Q: How does a small binder grip a sheet where oily and aromatic side chains lie among charged ones, given that burying a charge costs it its water? The target is a DUF1934 domain-containing protein from Fervidibacillus.

Target: MSNLGIPVKITLHTRMEQEGNIENMELILFGKFYEKGSTSYLIYDEIKEEGTVRTIVKYQKETLQIIRKGAVNMRLAFQREGKSGGSLQTNVGTFLLQTVTDSLKFHWDQKIKQGIIKINYQFFMEQMEVGYYQLSFTFKEAQLP

Starting minibinder: MSPRQRRAFRRFARRMRKKYKSGGPPSDWSEDDLAEARRILSPGYDEAMGYDDEDDEDDEDDE

In silico complex, binder last:
């Protein structure tokens, strides 16, 4: 992590819905938030059995990108009320990803050092629907563990 | 993508949802699961499966 960011505690809630099935997951993560120019970044690492995965959530000009690097290699873009794309690189080749985003919210409150990112979207892999996802990142300034 | 491939992928996605509790996003899938996804999504799937009655499997819900 660079020393330019604010250390944050991140609560990531994921709700996925497909064919009447609903799955929920909540993760507590620690990372950094910073702004450079007109771009905002939320960055955190996950230690998985396959190795470390760094996730970068980049917000600029009403678009958002999620980039995962390391043991997972993925890029996924989101445009408010629009279609966007991405890719998942694997040992059996690259899968093309698509999103159809219903809502995209980003807010950082500089006074209280807290922020929120919400993304609601349909997720596709090679033009086949995987499911409907609702992501909610809430993050606040904290001492890193 | 053919109608048979679409049905096959839907069944596959249901299996992934049951196998992976967090909703089974593709970035969490194992190498073997990703290879199966590749096979189902390939242009030659219908010929490889030999046009039998795979439609009957859409109603089965294996645990």
């Amino acid at each position: 992590m660079s020393n330019l960011g604010i250390p944050v505690k991140i609560t990531l809630h994921t709700r996925m819905e497909q064919e009447g099935n609903i799955e929920n997951m909540e993760l507590i993560l620690f990372g950094k938030f910073y702004e450079k120019g007109s771009t905002s970044y939320l960055i955190y690492d996950e230690i998985k059995e396959e190795g470390t995965v760094r996730t970068i959530v980049k917000y600029q000009k009403e678009t958002l990108q999620i980039i995962r690097k390391g043991a997972v290699n993925m890029r996924l873009a989101f445009q408010r009320e629009g279609k966007s794309g991405g890719s998942l690189q694997t040992n059996v080749g690259t899968f093309l990803l698509q999103t159809v985003t219903d809502s995209l919210k980003f807010h950082w409150d500089q006074k209280i050092k807290q922020g929120i990112i919400k993304i609601n979207y349909q997720f596709f892999m090679e033009q086949m629907e995987v499911g409907y996802y609702q992501l909610s990142f809430t993050f606040k300034e904290a001492q890193l563990p | 993508m053919s109608p048979r491939q679409r049905r096959a992928f839907r069944r596959f996605a249901r299996r992934m949802r049951k196998k992976y509790k967090s909703g089974g996003p593709p970035s969490d899938w194992s190498e073997d699961d990703l290879a199966e996804a590749r096979r189902i999504l390939s242009p030659g799937y219908d010929e490889a499966m030999g046009y039998d009655d795979e439609d009957d499997e859409d109603d089965e819900d294996d645990e």

A: The binder meets it with two helices and the loop between them. All structures and binding effects here come from computation, not experiment. Each mutant is compared with the parent, the best design so far.

Q: How does the binder substitution G24->F affect the thermodynamic favourability of binding?

A: It is predicted to go up, and this mutant becomes the parent. The loop glycine only grazes target Y133, whereas phenylalanine lies against target I66, R68, M74, L135 and F137. The ring probably fills a vacant, largely hydrophobic hollow.

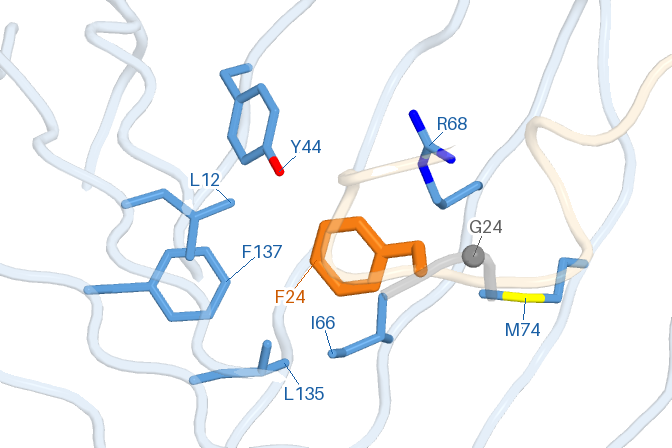
G24->F, with the old binder overlaid on the new pose, shows the old residue in gray, the new in orange and target residues including I66, M74 and L135 in blue. Only one of the repeated predictions is pictured each time, with dashes for its possible hydrogen bonds; the description keeps to bonds found in a majority of the models.

Q: What does S27->E do to affinity?

A: It sharply reduces predicted affinity. The loop serine hydrogen-bonds to target R68 beside V72 and M74. Glutamate may be too long and charged for that spot, but no reliable bound structure emerges to confirm this.

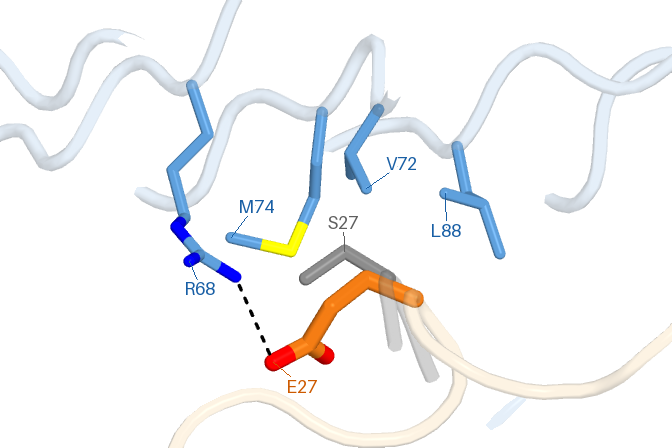
S27->E is shown with target R68, V72 and M74.

Q: Is the mutant with R17->T and L41->N predicted to be the better binder?

A: No, predicted comparable. In the first helix, position 17 trades target Q18 and a hydrogen bond to the V130 backbone for M16 and E23. In the second, position 41 keeps target M128 but loses F95 and E126. New contacts may offset the losses.

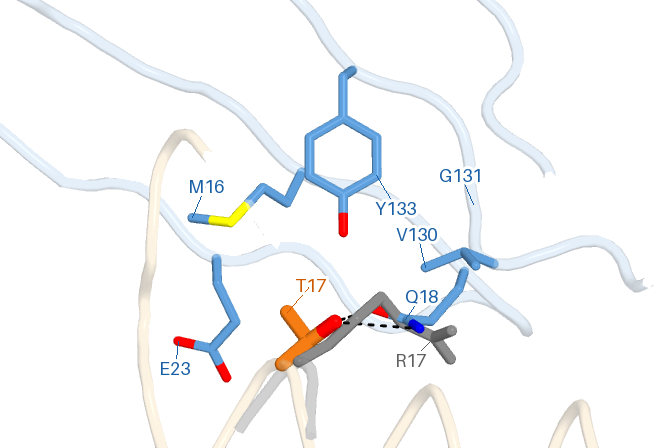
R17->T is shown with target M16, Q18, E23 and V130.

Q: Do L34->K and L41->K together favour binding or disfavour it?

A: They strongly disfavour it in the prediction. Both leucines rest on target F95, so two charges probably suit this oily patch poorly. The mutant cannot be placed with confidence, and neither substitution can be singled out.

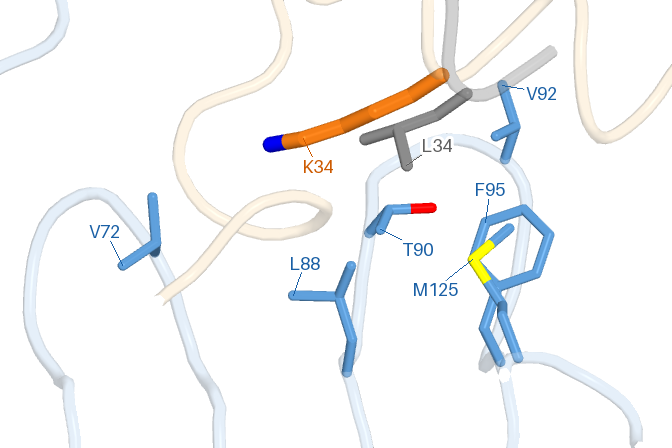
L34->K is shown with target T90 and F95.

Q: True or false: K18->I makes the binder weaker.

A: False; predicted binding barely shifts. Isoleucine, in the first helix, makes fuller contact with target E23, whose salt bridge passes from binder K21 to R17. That looks like an even exchange.

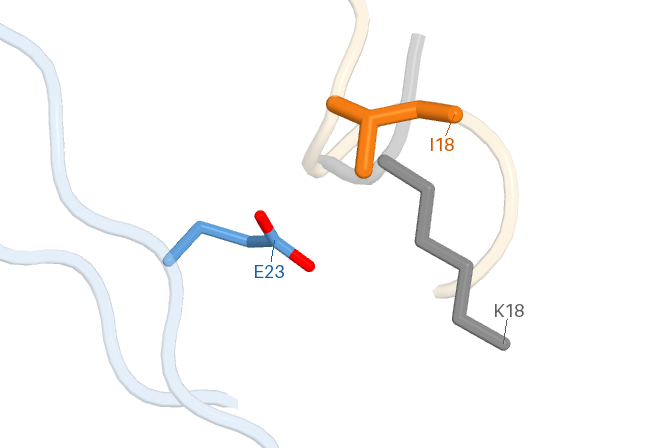
K18->I is shown with target E23.

Q: How do R6->L and L34->I affect the favourability of binding?

A: It is predicted to go down. Position 6 still touches target M128, and position 34 still touches target T90 and F95, so the contacts do not explain the loss.

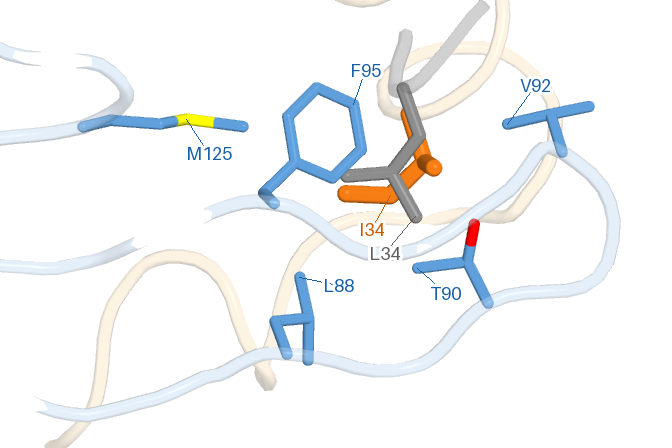
L34->I is shown with target T90 and F95.

Q: What do E31->D and R38->F, both in the second helix, do to affinity?

A: They reduce predicted affinity. The shorter aspartate loses a hydrogen bond to target N91. Phenylalanine touches target V92 and F95 but cannot donate arginine's hydrogen bonds to the V92 and T94 backbone. Either loss could matter.

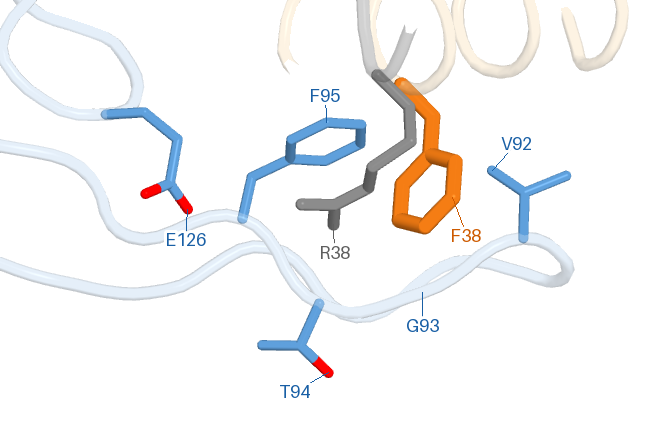
R38->F is shown with target V92, T94 and F95.

Q: Is the mutant with S22->A and E31->S expected to bind better?

A: No, predicted comparable. Alanine settles against target M25 and L27, while serine at 31 gives up the hydrogen bond to target N91. The effects may cancel, or both may be small.

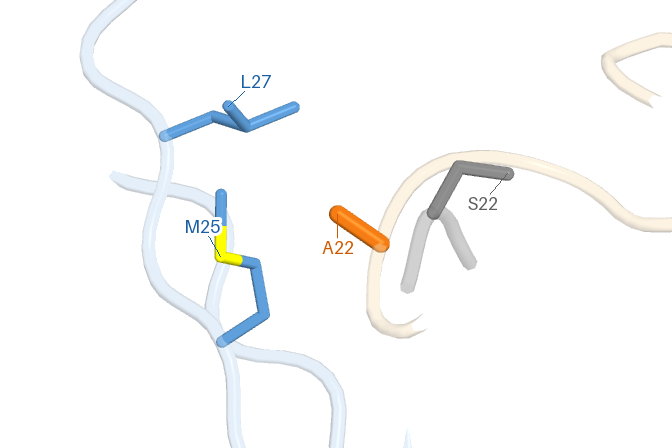
S22->A is shown with target M25 and L27.

Q: Do R10->H and L34->F favour binding or disfavour it?

A: They disfavour it, as modelled. Histidine replaces a salt bridge to target E19 with a hydrogen bond to the E129 backbone. Phenylalanine adds target L88, but binder F24 loses target M74. The missing charge pair or a shifted loop could be responsible.

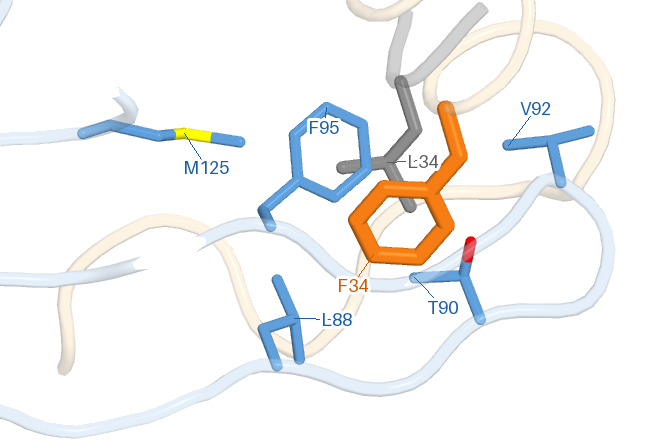
L34->F is shown with target L88, T90 and F95.

Q: True or false: S27->Y with A35->F weakens binding.

A: True, it is predicted to become much weaker, with no dependable bound arrangement. Binder A35 only brushes target V92, whereas binder S27 bonds to target R68. Both mutants that enlarge S27 fare badly, suggesting limited room, though A35->F may contribute here.

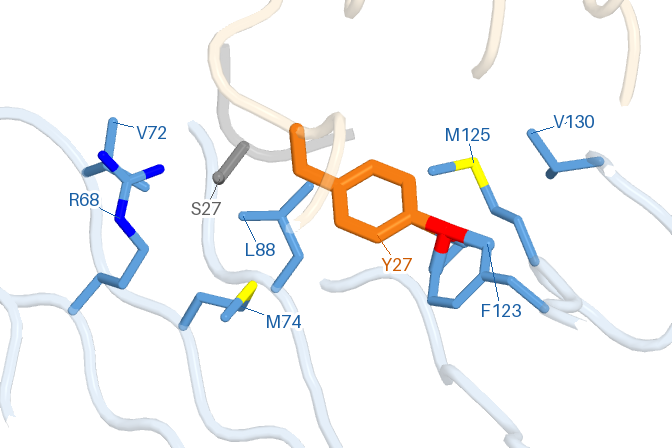
S27->Y is shown with target R68, V72 and M74.

Q: How is the favourability of binding affected by F9->L?

A: It goes down in the prediction. From the first helix, phenylalanine spans target M125, M128 and V130; leucine reaches only M128. Being hydrophobic seems insufficient without the ring's breadth.

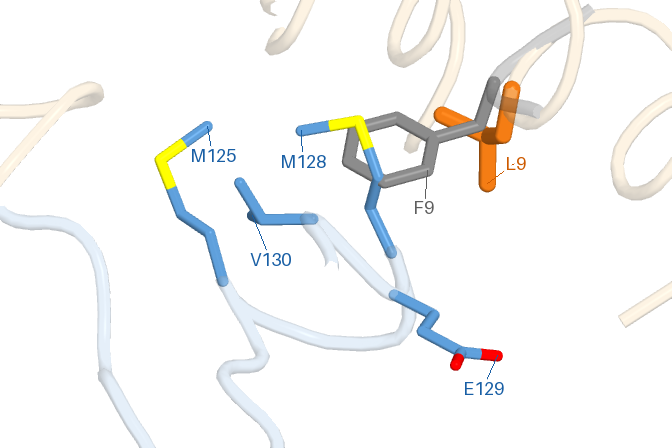
F9->L is shown with target M125, M128 and V130.

Q: What do E31->S and R38->Y do to affinity?

A: They lower computed affinity. Serine lets go of target N91, and tyrosine touches target V92 and F95 without arginine's backbone hydrogen bonds. Binder R10 also loses its salt bridge to target E19. Since E31->S is tolerated alongside S22->A, replacing R38 is the likelier cause.

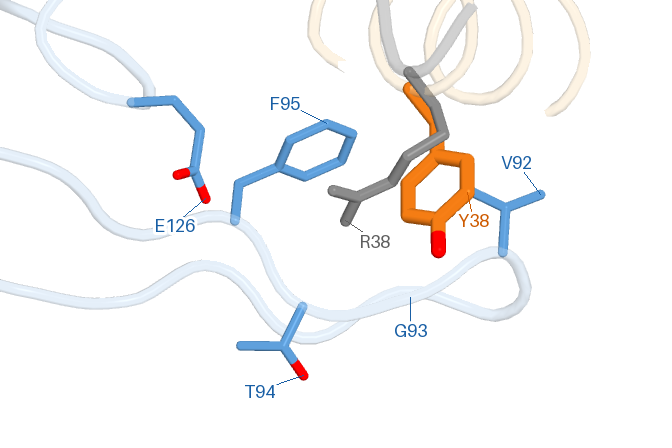
R38->Y is shown with target V92, T94 and F95.

Q: Is the mutant with M1->S and A13->L predicted to be the better binder?

A: Yes, predicted better, and both substitutions join the parent. Position 1 touches target M128 either way. Alanine at 13 scarcely reaches the target, but leucine meets target Q18 and V130, and binder R17 now hydrogen-bonds to that Q18. Filling this gap plausibly helps, though neither substitution appears alone.

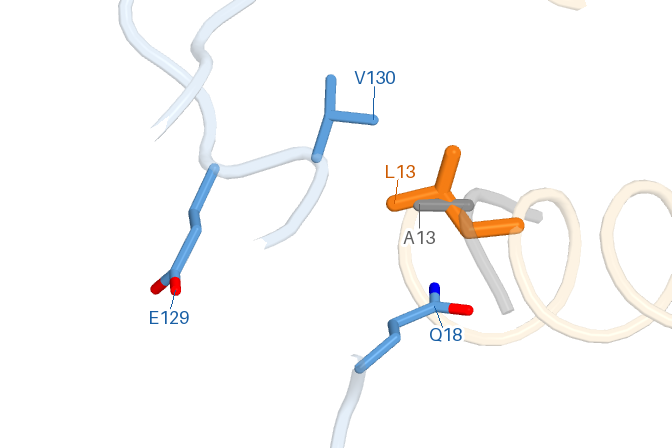
A13->L is shown with target Q18, E129 and V130.

Q: Do F9->R and S22->V favour binding or disfavour it?

A: They heavily disfavour predicted binding. Arginine keeps target M128 but loses M125 and V130, and binder L13 also slips off V130. Valine adds target T14, E23 and N24. The resemblance to F9->L points to the lost ring, without clearing valine.

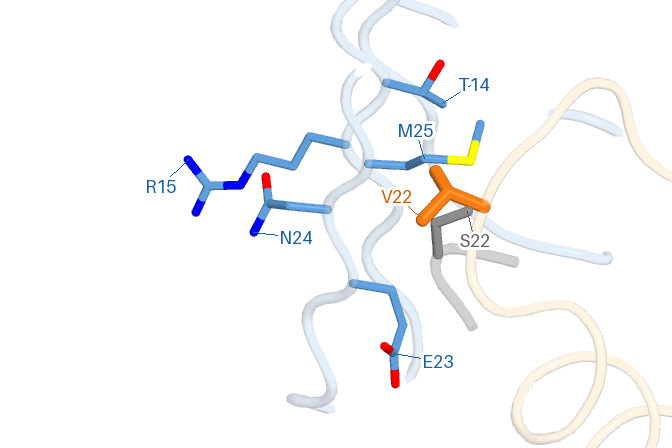
S22->V is shown with target T14, E23, N24 and M25.

Q: True or false: L34->K alone weakens binding.

A: False; modelled binding hardly moves, so the parent stays. Lysine keeps target T90 and loses F95, perhaps leaving its charge in water. The earlier double-lysine loss may therefore stem from L41->K or the combination, although the parent differs.

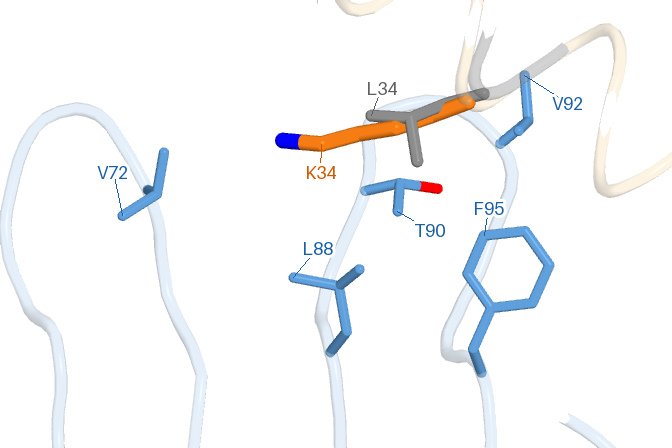
L34->K is shown with target L88, T90 and F95.

Q: How do G23->S and P26->L affect the favourability of binding?

A: It is predicted to go up, and both are kept. Glycine hardly meets the target, whereas serine touches target L12 and makes a backbone hydrogen bond to T14. Leucine retains proline's contacts with target F123 and M125 and adds L88. Together they seem to seat the loop more snugly, despite a lost salt bridge between binder D28 and target R68.

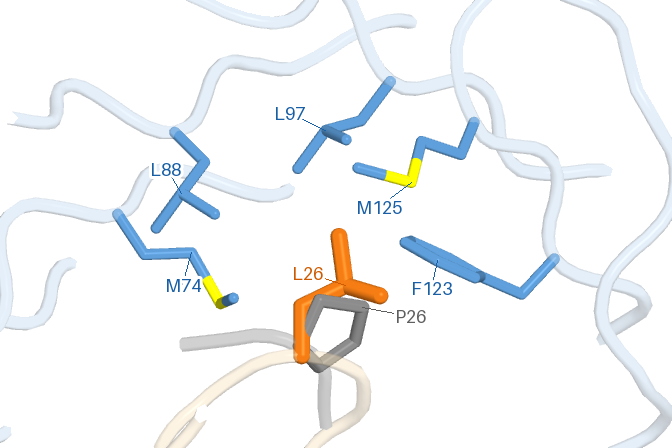
P26->L is shown with target L88, F123 and M125.

Q: Which design is best overall?

A: The one carrying M1->S, A13->L, G23->S, G24->F and P26->L. It is predicted to bind far better than the start, with a confidently modelled interface.

Final sequence: SSPRQRRAFRRFLRRMRKKYKSSFPLSDWSEDDLAEARRILSPGYDEAMGYDDEDDEDDEDDE

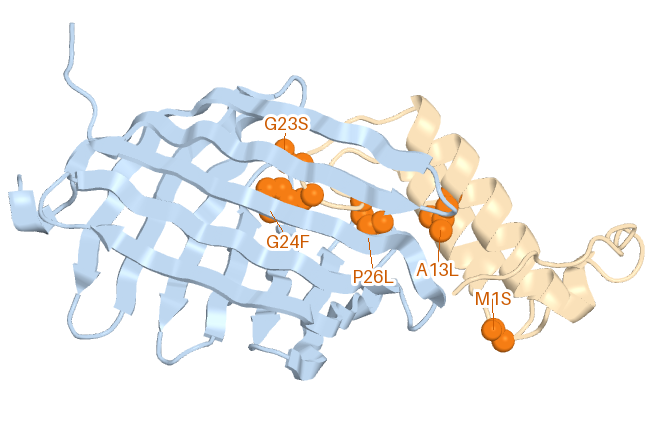
The final complex shows the target in pale blue and the binder in pale orange, with substituted side chains as orange spheres.

Q: What does this target want from a binder?

A: The predictions favour hydrophobic packing edged by polar contacts. In the binder's loop, that means an aromatic ring at 24, serine at 23 together with leucine at 26, and a small hydrogen-bonding residue at 27. In the helices, they favour phenylalanine at 9 and probably leucine at 13 against target V130, and arginine at 38 to reach the target's backbone. Position 34 tolerates lysine. They argue against enlarging 27, removing the ring at 9, putting aromatics at 38, or placing lysines at both 34 and 41.